# Shaping a minibinder against a secreted protein

The target, a secreted protein: MKLLSSILISCALFSGIAQASSSQAWNEQRQQMLKACLTASQFKNAHARGKPAEFDDQAGMSALLIEGVYPQKHMQQRTGTELCLYDRQHQRAFVSEWSPEAK

The starting binder, 93 residues long: SEEEFIRDRERERREAARAIKEALGLSPREARAFLRILGPNFAVIVARVLGKEEKREFARAFRRLLRAPDPREGKREMHRIFRRMLERAQRRS

In silico complex, binder last:
């Protein structure tokens, strides 16, 4: 057991496999992922784009694209994209800038 | 402290380099180039989420990028390749 320090540890206990089997637990996991990704984002007005992707169930990773506006003045309100990786086990998000692409 | 923060950033970069080196079978020089071109966070992402065959495909593409004359176009190509893998995963989820 790695999480012993706060009331948030109690909420993390509900993120186990048993919670992943119900629709309410899945909605909670998506909301946690979104919150973590948007918090880690550099953008103003950051928002998710598209649906999350699962890469490896054993690793508990989800990927999400984020869109928003660069906050730096020299970027002149330019929009950008980030790739967010969310680690469900450790509840951590990693964001990386992402190249825009034509569909 | 400031010194702790700097040491933590350097440790994180070394760990990212080690992770991508092992994941893609890169030389130490190639791993450092990966971080310089694509960034340490992307290296962690690639190392953590791609399966064995995807890692081999990505490694081959990265080595082609190192030989390419335009590193900016190479970065866009690597993102394009990873995007296809991400889209494939999204269709399954």
């Amino acid at each position: 057991m790695k999480l012993l320090s706060s009331i948030l540890i109690s909420c993390a206990l509900f993120s186990g496999i048993a919670q992943a089997s119900s629709s309410q637990a899945w909605n909670e996991q998506r909301q946690q992922m979104l919150k973590a990704c948007l918090t880690a984002s550099q953008f103003k007005n950051a928002h998710a784009r598209g649906k999350p992707a699962e890469f490896d169930d054993q690793a508990g990773m989800s990927a999400l694209l984020i869109e928003g506006v660069y906050p730096q003045k020299h970027m002149q309100q330019r929009t950008g994209t980030e790739l967010c990786l969310y680690d469900r086990q450790h509840q951590r998000a990693f964001v990386s800038e992402w190249s825009p692409e034509a569909k | 402290s400031e010194e702790e923060f700097i040491r933590d950033r350097e440790r994180e970069r070394r760990e990212a380099a080690r992770a991508i080196k092992e994941a893609l079978g890169l030389s130490p020089r190639e791993a450092r180039a990966f971080l310089r071109i694509l960034g340490p966070n992307f290296a962690v992402i690639v190392a953590r989420v791609l399966g064995k065959e995807e890692k081999r495909e990505f490694a081959r593409a990265f080595r082609r990028l190192l030989r390419a004359p335009d590193p900016r176009e190479g970065k866009r190509e690597m993102h394009r390749i990873f995007r296809r893998m991400l889209e494939r995963a999204q269709r399954r989820s």

The site on the target is a set of strands and loops displaying hydrophobic Phe55, Met61, Leu83, Leu85, Phe94 and Trp98, with charged residues such as Asp87 nearby. The binder meets it mainly through helices 3 and 5. Every structure and binding outcome here is computed, and none is measured. Each round makes substitutions in the best design so far, initially the starting binder.

## Round 1: Phe42Tyr + Val49Glu

On helix 3, binder Phe42 rests against target Leu83 and Trp98, and Val49 against target Phe55, Met61 and Leu85. Is this pair a predicted gain, a loss or neutral for binding?

A large loss, with no reliable placement on the target. A hydroxyl and a charge probably sit poorly among these greasy neighbors.

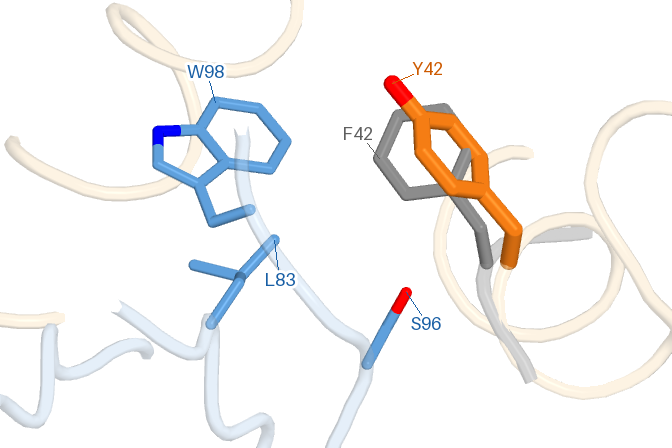
Phe42Tyr, overlaid on the earlier pose near target Leu83 and Trp98, with the old side chain gray, the new one orange and target residues blue. Dashes in these pictures mark polar contacts in a single prediction; the text follows the consensus of the predictions, so the two can differ.

## Round 2: Arg76Ala + His79Phe + Gln90Arg

On helix 5, binder Arg76 grazes target Ser99 and Glu101. His79 touches target Trp98 and hydrogen-bonds to Ser99, while Gln90 touches target Ala53 and bonds to the Lys51 backbone. Would predicted binding suffer?

Yes, severely, and the pose becomes uncertain. Phenylalanine cannot make histidine's side-chain hydrogen bonds, which may contribute.

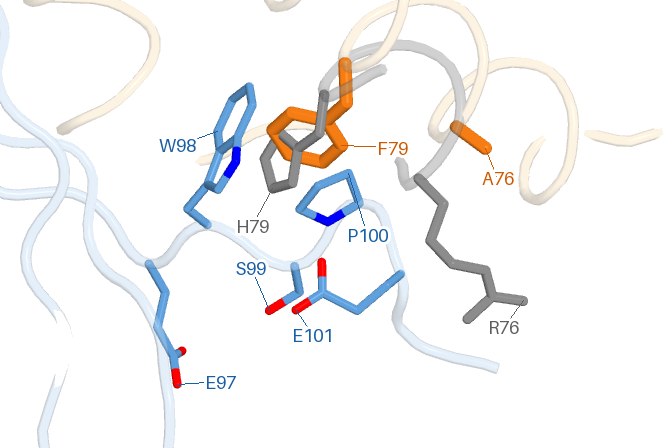
His79Phe and Arg76Ala beside target Trp98, Ser99 and Glu101.

## Round 3: Asn41Ser + Arg48Pro + Arg83Ile

Binder Asn41 hydrogen-bonds to the backbone of target Val95. Arg48 lies against target Met61 and forms a salt bridge with Asp87, and Arg83 brushes target Trp98 and Glu101. True or false: these substitutions raise predicted affinity?

False; it plunges, and no dependable pose emerges. Proline gives up the salt bridge and may also distort helix 3.

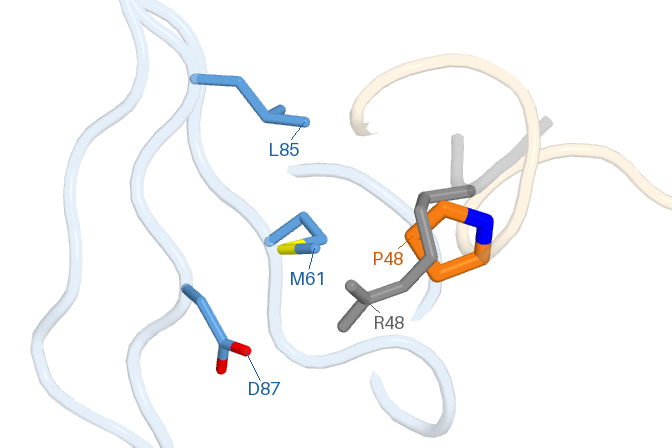
Arg48Pro near target Met61, Leu85 and Asp87.

## Round 4: Asn41Asp + Ile45Thr + Val49Ser

Binder Asn41 bonds to target Val95, Ile45 covers target Leu83 and Leu85, and Val49 meets target Phe55, Met61 and Leu85. Does the model see gain, loss or no change?

A heavy loss, with docking unresolved. Threonine and serine likely cover the hydrophobic patch poorly, and aspartate lacks asparagine's hydrogen-bond donor.

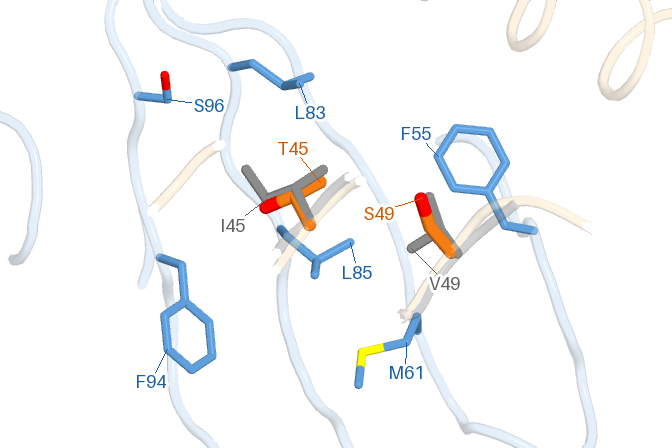
Ile45Thr and Val49Ser, overlaid on the earlier pose near target Phe55, Leu83 and Leu85.

## Round 5: Arg48Asp + Phe82Leu + Leu86Arg

Binder Arg48 pairs with target Asp87, Phe82 nestles among target Phe55, Leu83 and Trp98, and Leu86 touches target Phe55. Would these changes hurt modelled binding?

Yes, greatly, leaving no trustworthy pose. Plausibly, Asp48 repels target Asp87, while helix 5 trades hydrophobic bulk for an awkward charge.

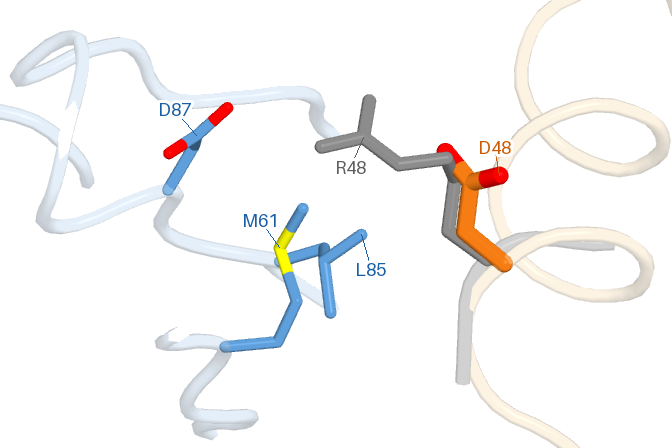
Arg48Asp, overlaid on the earlier pose near target Met61 and Asp87.

## Round 6: Arg48Tyr + Arg80His + Ser93Met

Binder Arg48 holds its salt bridge, Arg80 skims target Glu101, and Ser93, at the chain's end, touches target Glu54. Is it true that expected affinity climbs?

No, it falls steeply, and the binder's position is unclear. Tyrosine offers bulk but no positive charge for target Asp87, one possible cause.

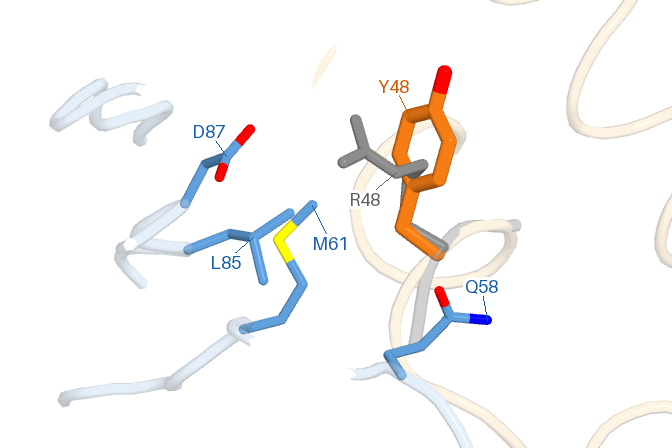
Arg48Tyr near target Gln58, Met61 and Asp87.

## Round 7: Phe82Arg + Met85Val + Ala89Ser

Binder Phe82 and Ala89 both touch target Phe55, with Phe82 also reaching Leu83 and Trp98. Binder Met85 has no lasting contact. Is the prediction better, worse or level?

Far worse, without a convincing complex. Putting arginine's charge into an aromatic cluster is the likeliest problem, though it is not tested alone.

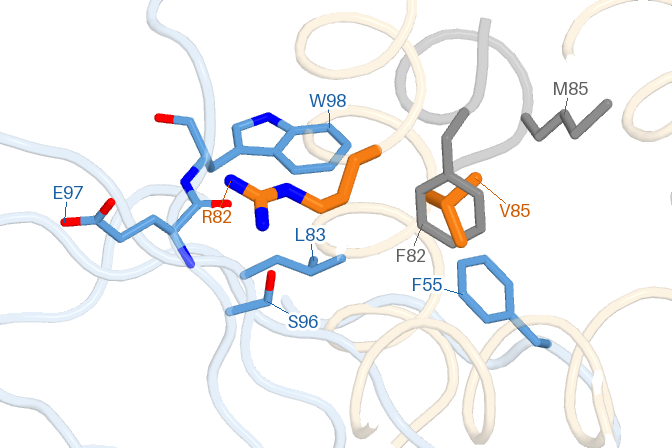
Phe82Arg and Met85Val, overlaid on the earlier pose near target Phe55, Leu83 and Trp98.

## Round 8: Arg80Met + Leu86Asn + Ala89Lys

Binder Arg80 lightly contacts target Glu101, while Leu86 and Ala89 lean on target Phe55. Would computed binding weaken?

Yes, sharply, and the pose is in doubt. The Phe55 ring probably prefers nonpolar partners to an amide and a long, charged lysine.

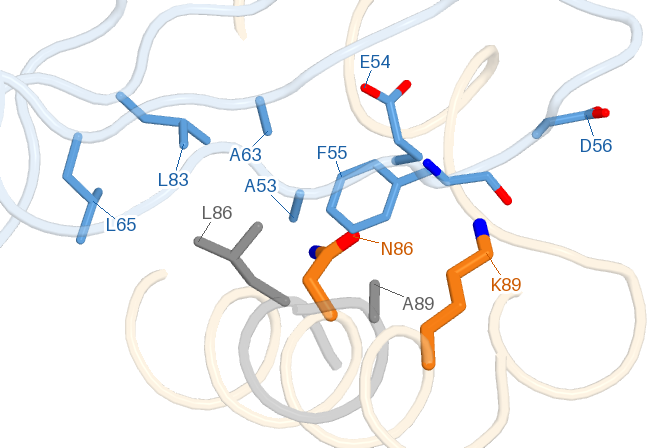
Leu86Asn and Ala89Lys, overlaid on the earlier pose near target Ala53, Phe55 and Leu65.

## Round 9: Arg80Leu + Leu86Val

Binder Arg80 again starts at the edge of target Glu101, and Leu86 against target Phe55. True or false: two hydrophobic replacements boost predicted affinity?

False; it drops a long way, with no settled pose. Valine is shorter and suits helices less well, so hydrophobicity alone may not suffice at 86. Losing Arg80 could also matter.

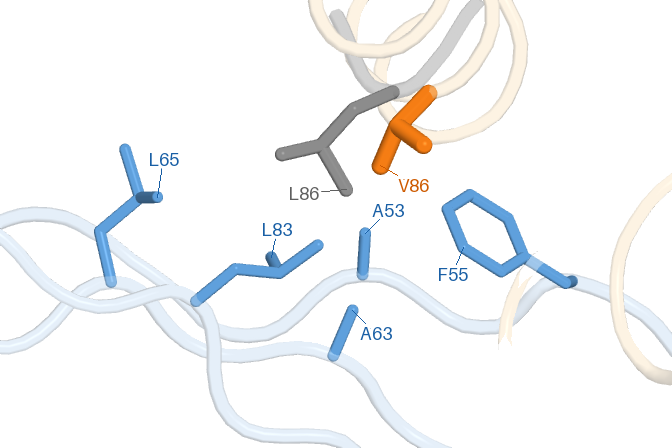
Leu86Val, overlaid on the earlier pose near target Phe55, Ala63 and Leu65.

## Round 10: Val49Ile + His79Phe + Gln90Phe

Binder Val49 sits on the target's hydrophobic patch, while His79 and Gln90 hydrogen-bond to target Ser99 and Lys51, respectively. Would you predict gain, loss or neither?

The model gives a loss, milder than the preceding ones, and an unreliable pose. Both phenylalanines remove hydrogen-bonding groups, which extra hydrophobic surface apparently does not repay.

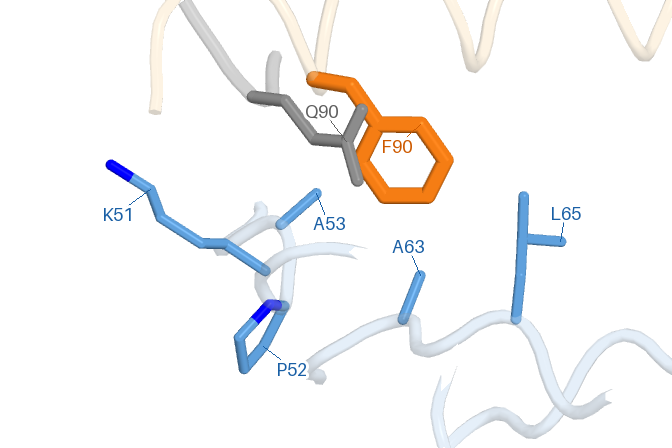
Gln90Phe near target Lys51, Pro52 and Ala53.

## Round 11: Asn41Tyr + Arg80Lys + Ser93Val

Binder Asn41 bonds to the target Val95 backbone, Arg80 grazes target Glu101, and Ser93 meets target Glu54. Would predicted binding suffer here?

Yes, considerably, and docking is uncertain. Tyrosine may be too long to reproduce asparagine's close bond to the strand.

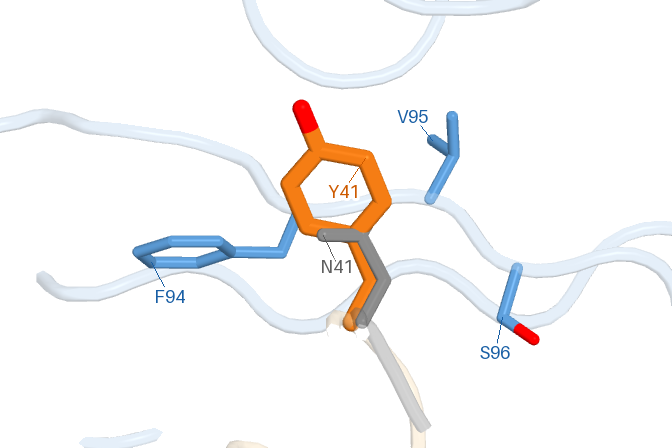
Asn41Tyr, overlaid on the earlier pose near target Phe94, Val95 and Ser96.

## Round 12: Asn41Asp + Arg48His

Binder Asn41 and Arg48 make helix 3's polar links, to target Val95 and Asp87. Is it true that this pair improves modelled affinity?

No, it declines steeply, with no credible pose. Aspartate cannot normally donate a hydrogen bond, and histidine is short and mostly neutral, so both links probably fail. The starting binder remains the best design so far.

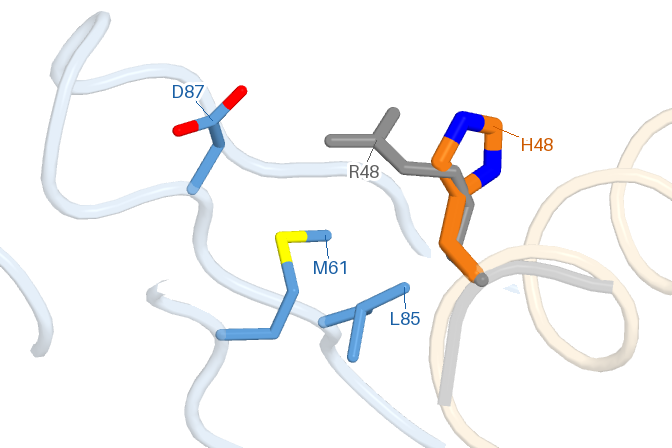
Arg48His near target Met61, Leu85 and Asp87.

## Round 13: Asp8Glu + Ala68Glu

Binder Asp8, in helix 1, and Ala68, in a loop, have no lasting contact with the target. Is this a predicted gain, a loss or neutral?

A gain, and both substitutions are carried forward. Neither glutamate engages the target, so contacts do not explain it. Glutamate favors helices more than aspartate does, which might steady the binder.

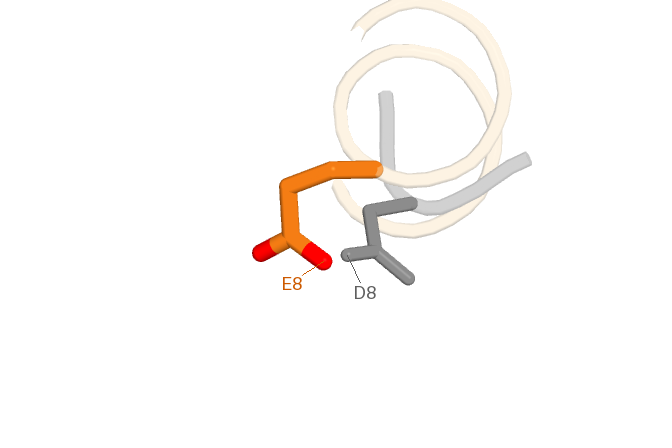
Asp8Glu, with no target residue close enough to draw.

## Round 14: Glu12Arg + Ala19Leu + Arg76Ala

In helix 1, binder Glu12 brushes target Arg92 and Ala19 has no regular target partner. Binder Arg76 grazes target Ser99. Would computed binding suffer?

No, it improves greatly, and all three are kept. Arg12 and Leu19 stay clear of the target, while Ala76 fits against target Glu101 and Ala102. On helix 3, Asn41 gains target Phe94, Ile45 gains Ser96, and the Phe42 backbone bonds to Ser96. Phe42 leaves target Trp98, His79 loses one bond to Ser99, and Gln90 leaves Ala53.

A smaller residue at 76 may let the binder settle differently. Yet Arg76Ala also appears in round 2's predicted loss, and no variant isolates it.

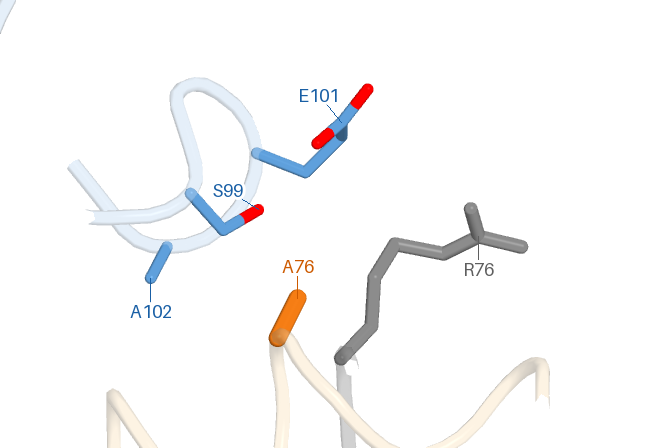
Arg76Ala beside target Ser99, Glu101 and Ala102.

## Round 15: Lys21Arg + Gln90Arg

Binder Lys21 lies away from the interface. Gln90 now rests against target Lys51 and makes two hydrogen bonds with it. True or false: predicted affinity rises?

False; it falls sharply. Arg21 stays out of contact, while Arg90 keeps only the bond to the Lys51 backbone and shifts toward target Ala53. Helix 3 loses its new contacts with target Phe94 and Ser96. A positive charge beside Lys51 may unsettle the fit.

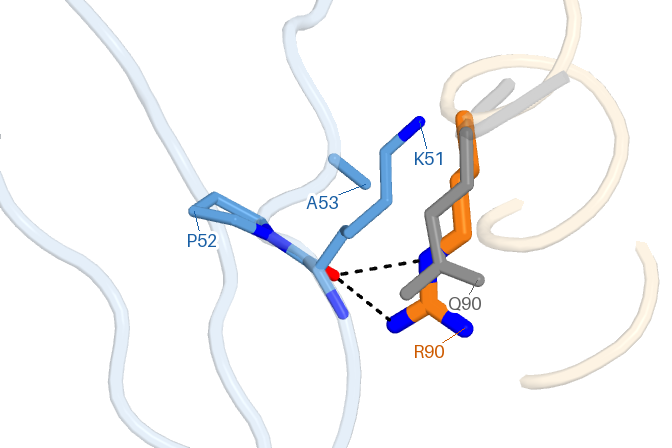
Gln90Arg near target Lys51, Pro52 and Ala53.

## Round 16: Met85Leu + Leu86Ile

Binder Met85 now touches target Phe55, and Leu86 sits among target Ala53, Phe55, Ala63 and Leu65. Do these conservative swaps give a modelled gain, a loss or no change?

A large loss, with no dependable pose. Isoleucine, like valine in round 9, branches next to the backbone, suggesting that shape matters at 86. Met85Leu may share the blame.

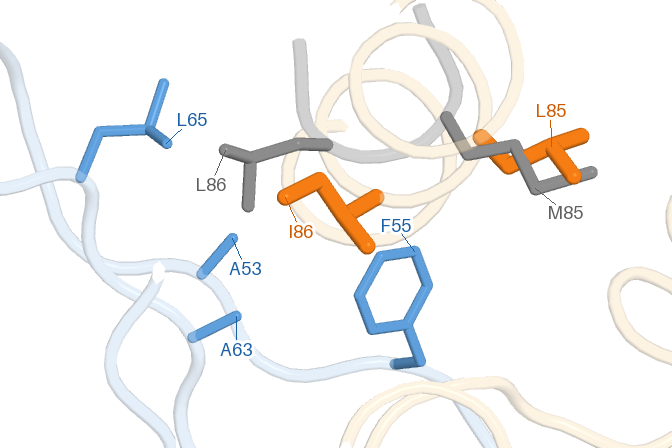
Leu86Ile and Met85Leu, overlaid on the earlier pose near target Phe55, Ala63 and Leu65.

## Round 17: Val44Ile + Arg48Tyr + Met85Gln

Binder Val44 touches target Phe94, and Met85 touches target Phe55. Arg48 lies across target Met61 and Leu85 to reach Asp87. Would expected binding weaken?

Yes, substantially. Ile44 and Tyr48 retain the hydrophobic contacts, but the salt bridge disappears, Gln85 lets go of Phe55, and binder Phe42 loses target Leu83 and Ser96. As in every round replacing Arg48, the missing charge pair is a likely contributor.

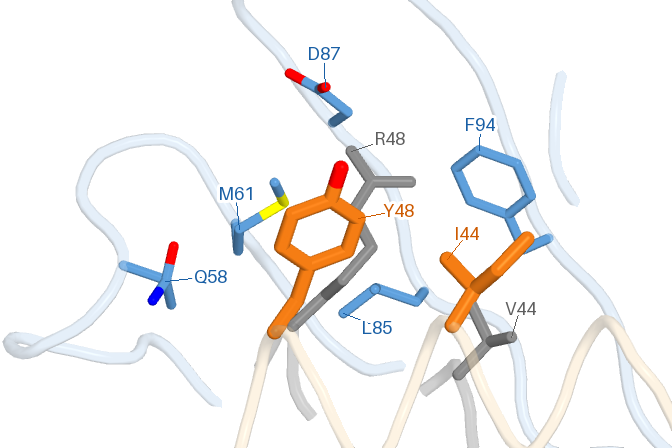
Arg48Tyr and Val44Ile near target Met61, Asp87 and Phe94.

## Round 18: Ala76Leu + Leu86Arg + Ser93Gly

Binder Ala76 meets target Glu101 and Ala102, Leu86 fills the hollow beside target Phe55, and Ser93 skims target Lys51 and Pro52. Is it true that predicted affinity increases?

No, it drops markedly. Leu76 keeps both neighbors and Gly93 loses touch. Arg86 retains target Ala53 and Phe55 but misses Ala63 and Leu65, and helix 3 sheds contacts with Phe94 and Ser96. The hollow probably suits leucine better than a long, charged chain.

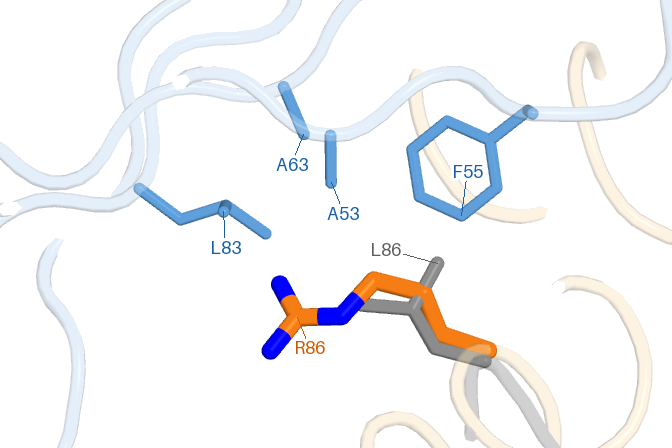
Leu86Arg near target Ala53, Phe55 and Ala63, with the old binder overlaid on the new pose.

## What this target wants

The overall best design comes from round 14 and carries Asp8Glu + Glu12Arg + Ala19Leu + Ala68Glu + Arg76Ala. It is predicted to bind far better than the start, with a confidently modelled interface.

Its sequence: SEEEFIRERERRRREAARLIKEALGLSPREARAFLRILGPNFAVIVARVLGKEEKREFARAFRRLLREPDPREGKAEMHRIFRRMLERAQRRS

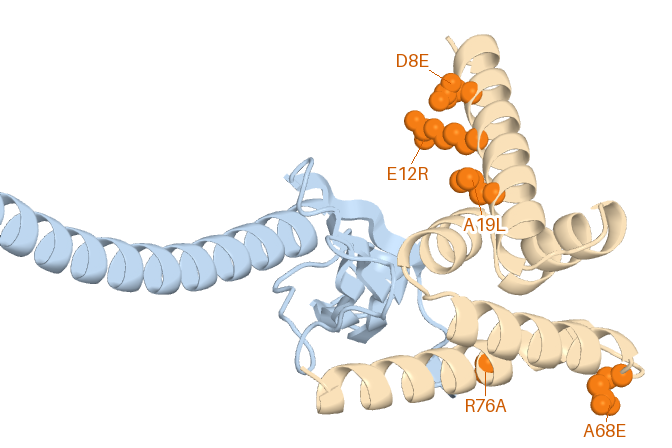
The final complex, with the target pale blue, the binder pale orange and side chains that differ from the start as orange spheres.

Because substitutions always come in groups, preferences at single positions are inferences. The predictions favor a hydrophobic core, with binder Phe42, Val44, Ile45 and Val49 covering target Phe55, Met61, Leu83, Leu85 and Phe94. Binder Phe82 meets target Leu83 and Trp98, while Met85, Leu86 and small Ala89 surround target Phe55.

Around that core they favor specific polar partners: binder Asn41 for the target Val95 backbone, Arg48 for Asp87, His79 for Ser99 and Gln90 for Lys51. Binder Arg80 and Arg83 bond to the backbone of target Glu101 and Ala102, beside a compact Ala76.

They disfavor polar or charged groups in the core, removing the polar partners, and even close relatives of leucine at 86. Both predicted gains leave the core intact and change only peripheral or distant positions.